User: The target is PTS lactose/cellobiose transporter subunit IIA from Holdemania.

Target sequence: MTAEQLEEICFQIITYAGEARSCFIEALRHAKDADKTKARALLAEGNQHLIEAEKVHMQLIQREANDEPVEIKMILMHAEDLMMSADTIHILIEELIPLL

Starting nanobody, numbered sequentially: EVQLVESGGRLVRTGGSLRLSCAASGYTGNARLMGWFRQAPGKEREVVAAIYWSGGNTWYADSVKGRFTISRDNAKNTVYLQMNSLKPEDTAVYYCARSELKPGGSDSVELKLYWGQGTQVTVSS

Predicted starting complex, target first:
């Protein structure tokens, strides 16, 4: 796998994770307006985007497990940080919705 | 220093069930995910199941979906793999691992896995 292919994987992760995070934030907005059905639908949609990010990310994990180093520019750090941000926002919104 | 210690591997018959445990000691605040991997003789190591640390989402290899379940106990820093409907092709050394992102060169980062010692699972016909 070339460095350019690895960077493309990171860009895909960034795209999917960003879409997931947008869905989760929108879910909170609908929950604040007492539309918990729409909020739950948006949580599910966001989680599907996050699952796609995780599928792509698992390619990097499998590569590292077989001693094929995954070392790329700082874009990998951004991709994983954005996934982690989306993960964290997801769990926070899940915990907040029942309290609203 | 983080250490991962797997336990629970043993001989079971086809159709049986088994639960693996992976206890982490030391600091785990940098972990992105923890997971179970396996390596059968003469084969590459493959990821079996993973759990993303911050959000708790799970991932499974197609060969184990519906049969294996990964879970965690954050209070004990422990990850579990429940294996049901075991088949002879599940025979392997099972490893627990965690991932971290570390600095590489001056403008790069490295995805790194830290491994336990492994636990043998043997499924007899």
């Amino acid at each position: 796998m070339t460095a350019e292919q690895l960077e493309e994987i990171c860009f895909q992760i960034i795209t999917y994770a960003g879409e997931a995070r947008s869905c989760f934030i929108e879910a909170l907005r609908h929950a604040k307006d007492a539309d918990k059905t729409k909020a739950r639908a948006l949580l599910a949609e966001g989680n599907q985007h996050l699952i796609e990010a995780e599928k792509v990310h698992m390619q990097l994990i499998q590569r590292e497990a077989n001693d094929e180093p995954v070392e790329i520019k700082m874009i990998l750090m951004h991709a994983e940080d954005l996934m982690m941000s989306a993960d964290t926002i997801h769990i926070l919104i899940e915990e907040l919705i029942p309290l609203l | 220093e983080v250490q991962l210690v797997e336990s629970g591997g043993r001989l079971v018959r086809t159709g049986g069930s088994l639960r693996l445990s992976c206890a982490a000691s030391g600091y785990t605040g940098n972990a992105r995910l923890m997971g179970w991997f396996r390596q059968a003789p003469g084969k590459e190591r493959e990821v079996v199941a993973a759990i993303y640390w911050s959000g708790g989402n799970t991932w499974y290899a197609d060969s184990v979906k519906g049969r294996f379940t990964i879970s965690r106990d954050n209070a004990k820093n422990t990850v579990y793999l429940q294996m049901n409907s075991l088949k002879p092709e599940d025979t392997a050394v099972y490893y627990c691992a965690r991932s971290e992102l570390k600095p590489g060169g001056s403008d790069s980062v490295e995805l790194k896995l830290y491994w336990g010692q492994g636990t043998q699972v043997t499924v007899s016909s």

Advisor: All structures and outcomes here are computed predictions, not measurements.

User: Classify the effect of Asp107Gly/Lys112Arg on binding as increased, decreased, or unchanged.

Advisor: Essentially unchanged, as predicted. In the binder's CDR3, Asp107 only grazes target Ile72, Lys73 and Met74, and glycine makes no lasting contact. Lysine and arginine at 112 both just brush target Glu64, so little seems to be at stake. The start remains the parent sequence.

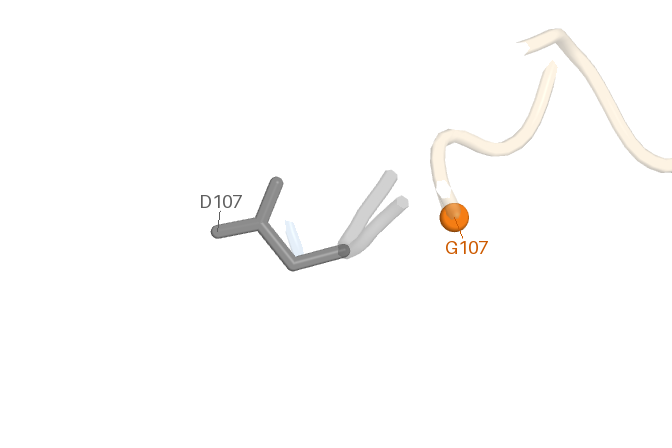
Asp107Gly, with the old side chain gray and the new residue orange; target residues, blue in close-ups, are too distant to draw here. Each close-up shows one of several predicted models, with close polar atoms joined by dashes; the text follows the consensus of the predictions, so the two can differ.

User: Would Gly55Glu/Ser108Gly help or hurt the interaction?

Advisor: Neither, really, in the prediction. In CDR2, Glu55 reaches further than glycine, lying against target Leu50 and hydrogen bonding to His90, but approaches the like-charged Asp87. Gly108 gives up serine's hydrogen bond to target Glu71. Gains and losses may cancel, and neither replacement is kept.

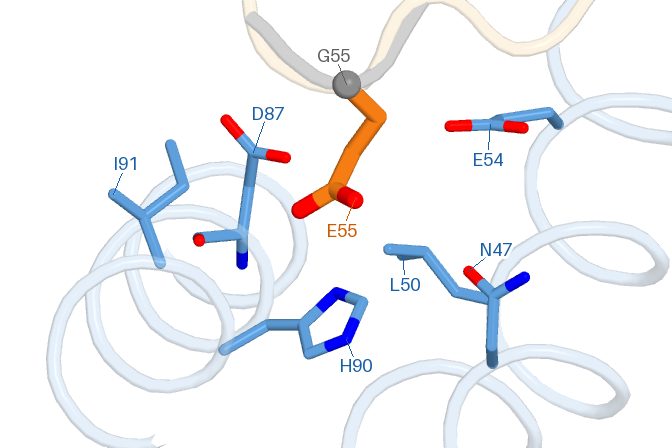
Gly55Glu near target Leu50, Asp87 and His90.

User: How does binding shift, if at all, with Arg32Asn/Asn57Arg?

Advisor: Predicted binding shifts sharply upward. In CDR2, Asn57 hydrogen bonds to target Glu54. The longer, positive arginine makes that a salt bridge, rests against target Leu50 and Asp87, and hydrogen bonds to Asn47 and His90. In CDR1, Asn32 trades arginine's salt bridges with target Glu80 and Asp81 for a hydrogen bond to Glu80. This candidate alone cannot separate the replacements, and both enter the parent sequence.

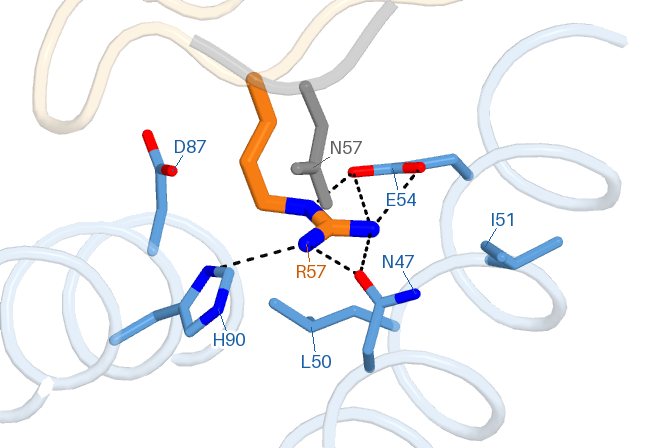
Asn57Arg among target Asn47, Leu50, Glu54, Asp87 and His90.

User: Relative to the parent sequence, would Ser54Arg/Leu111Val be expected to raise or lower binding?

Advisor: Lower it, most likely. The binder's small Ser54 hydrogen bonds to target Asp87 and the Met84 backbone, whereas arginine only skims them, perhaps for lack of room. In CDR3, Val111 loses leucine's contact with target Ile61 and its backbone pairing with Val70, meeting Leu76 and Glu80 instead. Either replacement could contribute, and both are dropped.

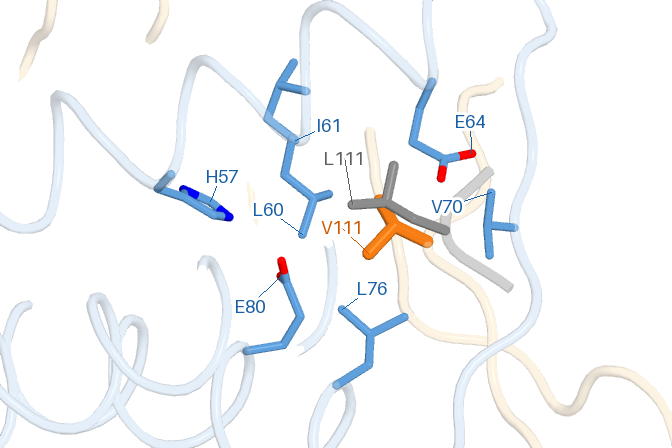
Leu111Val with target Ile61, Glu64, Val70, Leu76 and Glu80.

User: Is binding increased, decreased, or unchanged with Ala50Ser/Leu113Ile?

Advisor: Decreased, by prediction. Binder Ala50 sits against target Met58, which the more polar serine hardly touches. Ile113 keeps leucine's contacts with target Glu64 and Ala65 but misses Ile61. Poorer nonpolar packing at either site may be responsible, and the parent sequence stands.

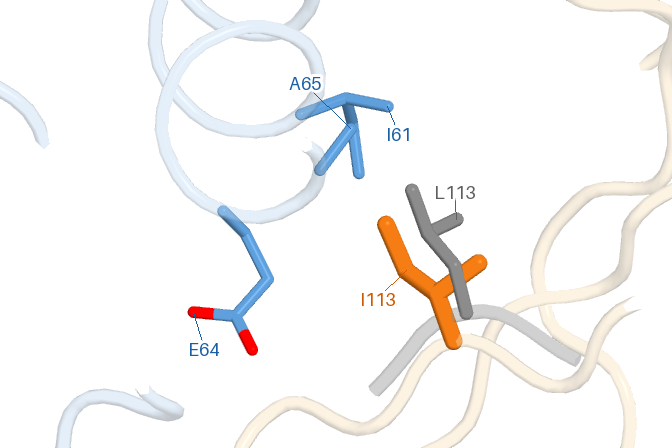
Leu113Ile beside target Ile61, Glu64 and Ala65.

User: Would Gly55Met/Arg57Lys help or hurt?

Advisor: It is predicted to hurt badly. Lys57 forms salt bridges with target Glu54 and Asp87 but lacks arginine's hydrogen bonds to Asn47 and His90. Met55 touches target Ile91 but loses glycine's backbone bond to Asp87, and binder Ser54 loses its hydrogen bonds too. Positive charge alone apparently cannot preserve this network, and the candidate is set aside.

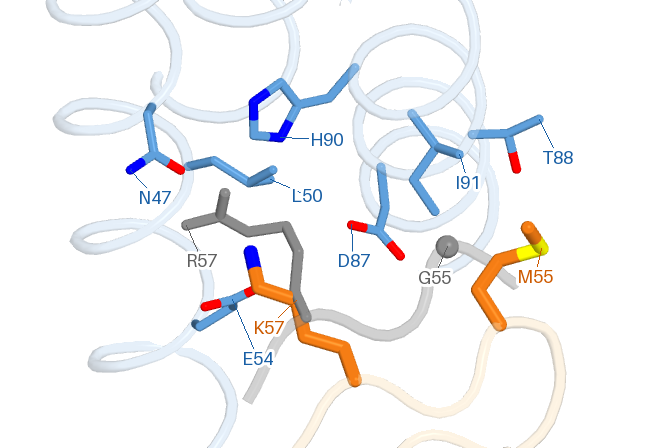
Gly55Met/Arg57Lys with target Asn47, Glu54, Asp87, His90 and Ile91.

User: Can you tell me how binding shifts, if at all, with Tyr52Ile/Leu111Gly?

Advisor: It shifts far downward in the prediction. In the parent sequence, which stays, Tyr52 lies against target Glu54, Met58, Met83 and Met84 and hydrogen bonds to His57, while binder Leu111 meets target Ile61, Glu64 and Val70. The candidate cannot be placed reliably on the target, so losing that packing is only a plausible explanation.

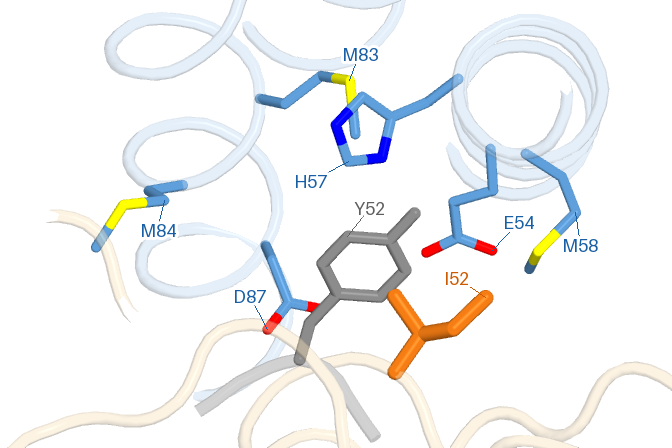
Tyr52Ile with target Glu54, His57, Met58, Met83 and Met84.

User: Would Gly105Asn/Leu111Arg be expected to raise or lower binding?

Advisor: Neither; predicted binding stays about level. Asn105 loses glycine's backbone bond to target Glu71. Arg111 gives up leucine's contacts with target Ile61 and Val70 but forms salt bridges with Glu64 and Glu80. These acids may compensate, letting the site accept either chemistry. Neither replacement is carried forward.

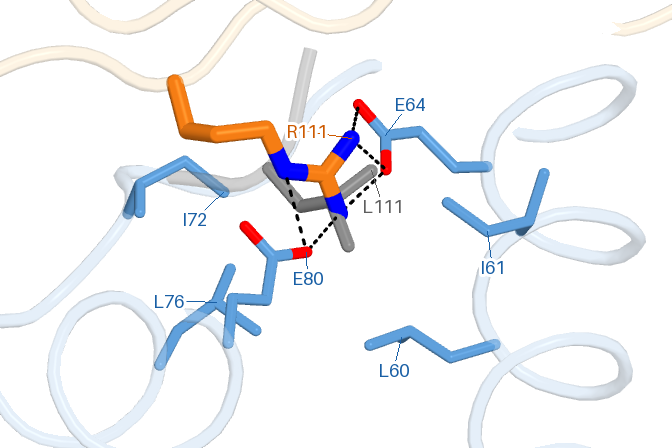
Leu111Arg with target Ile61, Glu64, Ile72 and Glu80.

User: Classify binding with Asp107Tyr/Val109Leu as increased, decreased, or unchanged.

Advisor: Greatly decreased, as computed. Leu109 keeps valine's backbone pairing with target Ile72, but its side chain moves from Met74 and Leu76 to Met77. Tyr107 loses even aspartate's light contacts, and binder Gly105 and Glu110 disengage from target Glu71. The larger residues may unsettle CDR3 along this target strand. The parent sequence is retained.

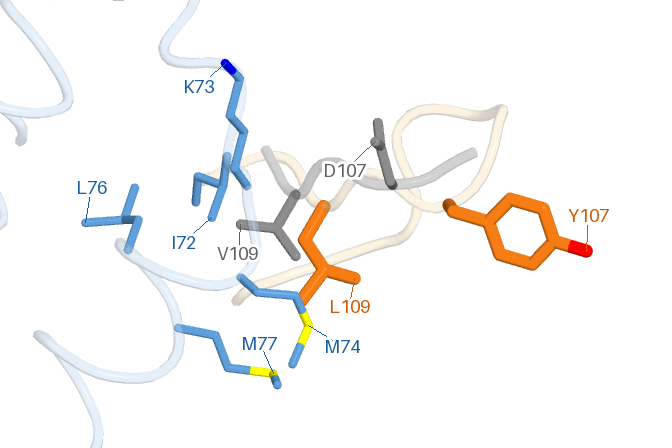
Asp107Tyr/Val109Leu with target Ile72, Met74, Leu76 and Met77.

User: Would Leu101His help or hurt the interaction?

Advisor: Hurt, according to the prediction. Leu101 in CDR3 nestles against target Leu76, Met77 and Glu80. Histidine hydrogen bonds to Glu80 but leaves the nonpolar pair, suggesting that a polar bond is a poor exchange for covering this oily patch. Leucine stays.

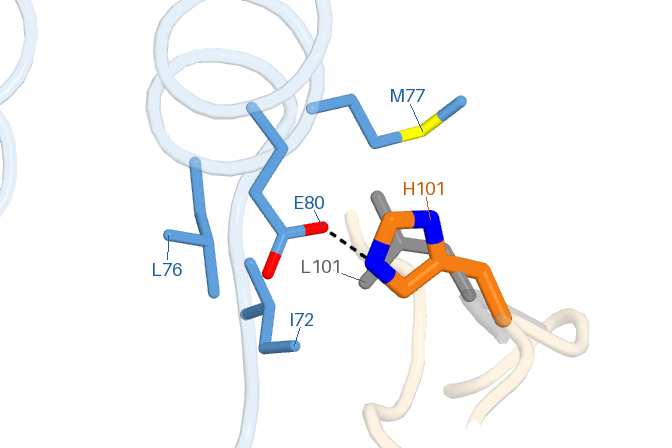
Leu101His beside target Leu76, Met77 and Glu80.

User: How does binding shift, if at all, with Ala50Thr/Asp107Met?

Advisor: Modelled binding shifts steeply downward. Thr50 touches target Met58 as alanine does, and Met107, like aspartate, only brushes target Lys73 and Met74. Binder Tyr52 and Leu113 lose contact with target Met58 and Ile61, respectively, but the contacts hardly explain so large a fall. Both replacements are dropped.

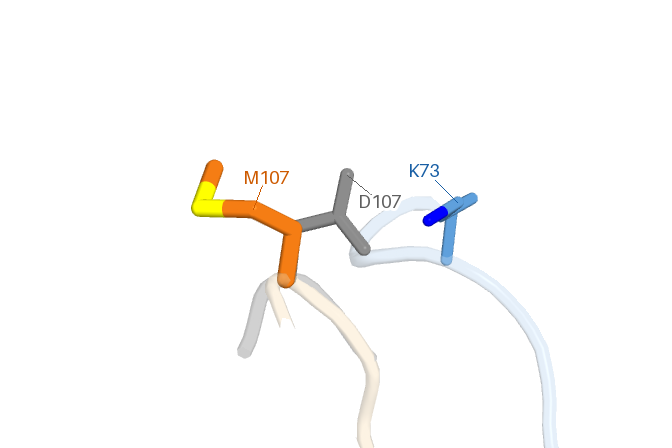
Asp107Met near target Lys73.

User: Relative to the parent sequence, would Tyr52Asn/Leu113Val raise or lower binding?

Advisor: It is expected to lower it greatly. Asparagine lacks the ring that Tyr52 sets against the target's helices, and valine is shorter than Leu113, which reaches target Ile61, Glu64 and Ala65. Lost packing is a reasonable guess, but there is no dependable model of this complex to show new contacts. The parent sequence stands.

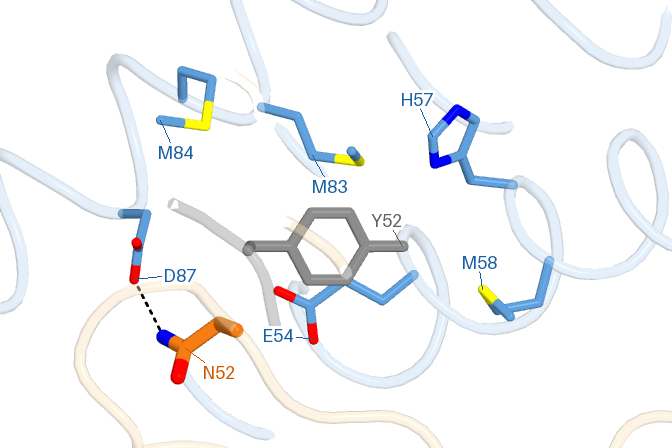
Tyr52Asn with target His57, Met58, Met83 and Met84.

User: Is binding increased, decreased, or unchanged with Asn32Arg?

Advisor: Increased, in the prediction. Restoring arginine exchanges a hydrogen bond to target Glu80 for salt bridges with Glu80 and Asp81, keeping contact with Met84. Positive charge appears to suit this acidic patch. The candidate becomes the parent sequence, and since it differs from the start only by Asn57Arg, that replacement accounts for the earlier gain.

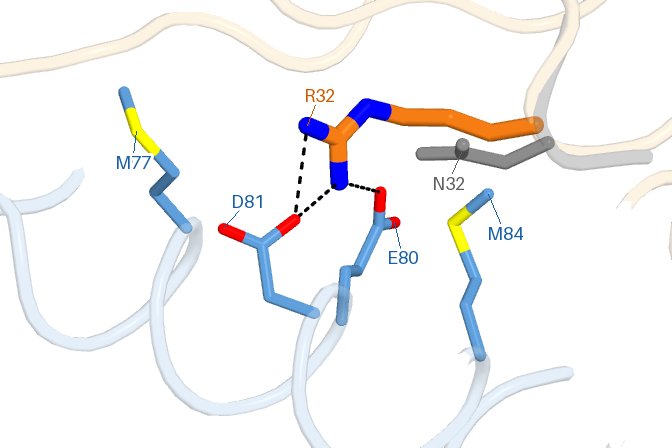
Asn32Arg with target Glu80, Asp81 and Met84.

User: Would Ser54Phe/Ser108Tyr help or hurt?

Advisor: It is predicted to hurt. Phe54 loses serine's hydrogen bonds to target Met84 and Asp87, as arginine does, again suggesting a site for a small polar residue. However, Tyr108 also gives up a hydrogen bond to target Glu71 while spreading over Ile72 and Lys73, so the cause is not isolated. Neither is kept.

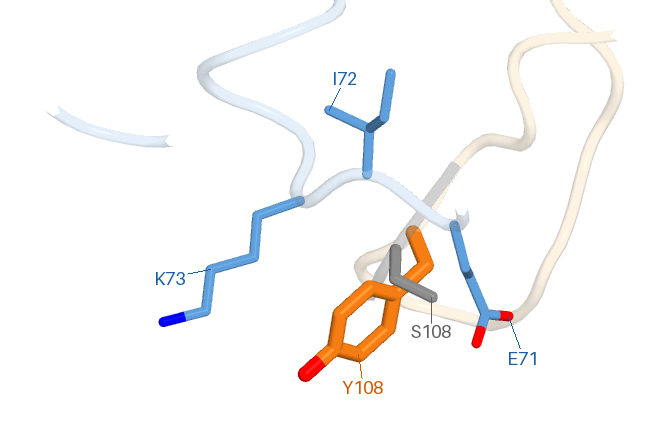
Ser108Tyr beside target Glu71, Ile72 and Lys73.

User: Can you tell me how binding shifts, if at all, with Thr28Leu/Ser108Thr?

Advisor: Predicted binding shifts upward. Thr108 keeps serine's hydrogen bond to target Glu71 and, with an extra methyl group, adds contact with Ile72 and Lys73. Position 28 in CDR1 has no lasting target contact before or after. Thr108 offers the more visible explanation, though Leu28 could act indirectly. Both join the parent sequence.

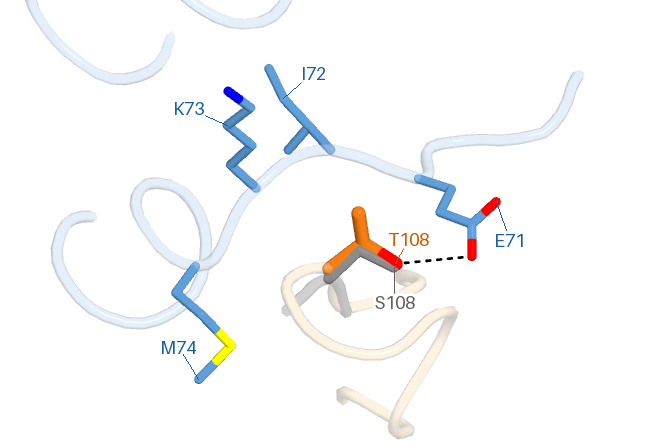
Ser108Thr beside target Glu71, Ile72, Lys73 and Met74.

User: Would Tyr52Gly be expected to raise or lower binding?

Advisor: Lower it severely, by prediction. Glycine loses the ring's packing and the hydrogen bond to target His57. Nearby binder Ser54 and Gly55 also lose bonds to target Met84 and Asp87, respectively, so tyrosine probably braces CDR2 as well. This lone replacement shows that Tyr52 matters in itself, and tyrosine stays.

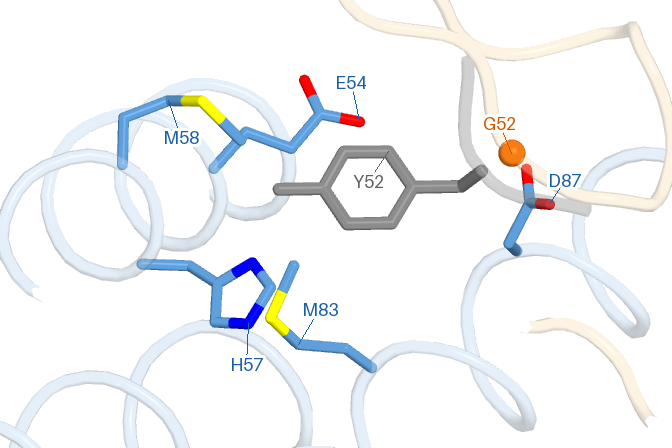
Tyr52Gly with target Glu54, His57, Met58 and Met83.

User: Which candidate ranks highest overall?

Advisor: The one carrying Thr28Leu/Asn57Arg/Ser108Thr, which has a confidently modelled interface and far better predicted binding than the start.

Its sequence: EVQLVESGGRLVRTGGSLRLSCAASGYLGNARLMGWFRQAPGKEREVVAAIYWSGGRTWYADSVKGRFTISRDNAKNTVYLQMNSLKPEDTAVYYCARSELKPGGSDTVELKLYWGQGTQVTVSS

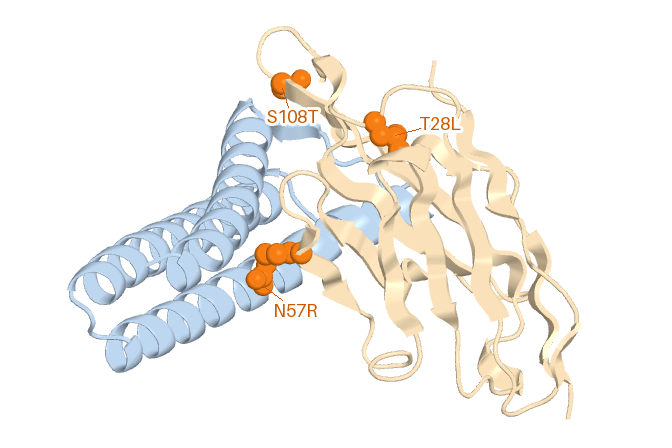
The whole complex, target pale blue and binder pale orange, with side chains that differ from the start as orange spheres.

User: What does this target want from a binder?

Advisor: The predictions favor arginines facing its acidic patches: binder Arg57 at target Glu54, also reaching Asn47 and His90, and binder Arg32 at target Glu80 and Asp81. In CDR2 they favor aromatic Tyr52 against target His57 and Met58, and probably a small hydrogen-bonding residue at 54.

In CDR3 they favor nonpolar Leu101 over target Leu76 and Met77. Paired replacements suggest, less firmly, Thr108 and Val109 along the target strand around Ile72, and Leu113 against the helix bearing Ala65. Position 111 appears to accept leucine or arginine.

They disfavor removing the ring at binder position 52 or putting histidine at 101. Candidates with bulky residues at 54 or 107, lysine at 57, or serine or threonine in place of Ala50 also fare worse, though always alongside another replacement.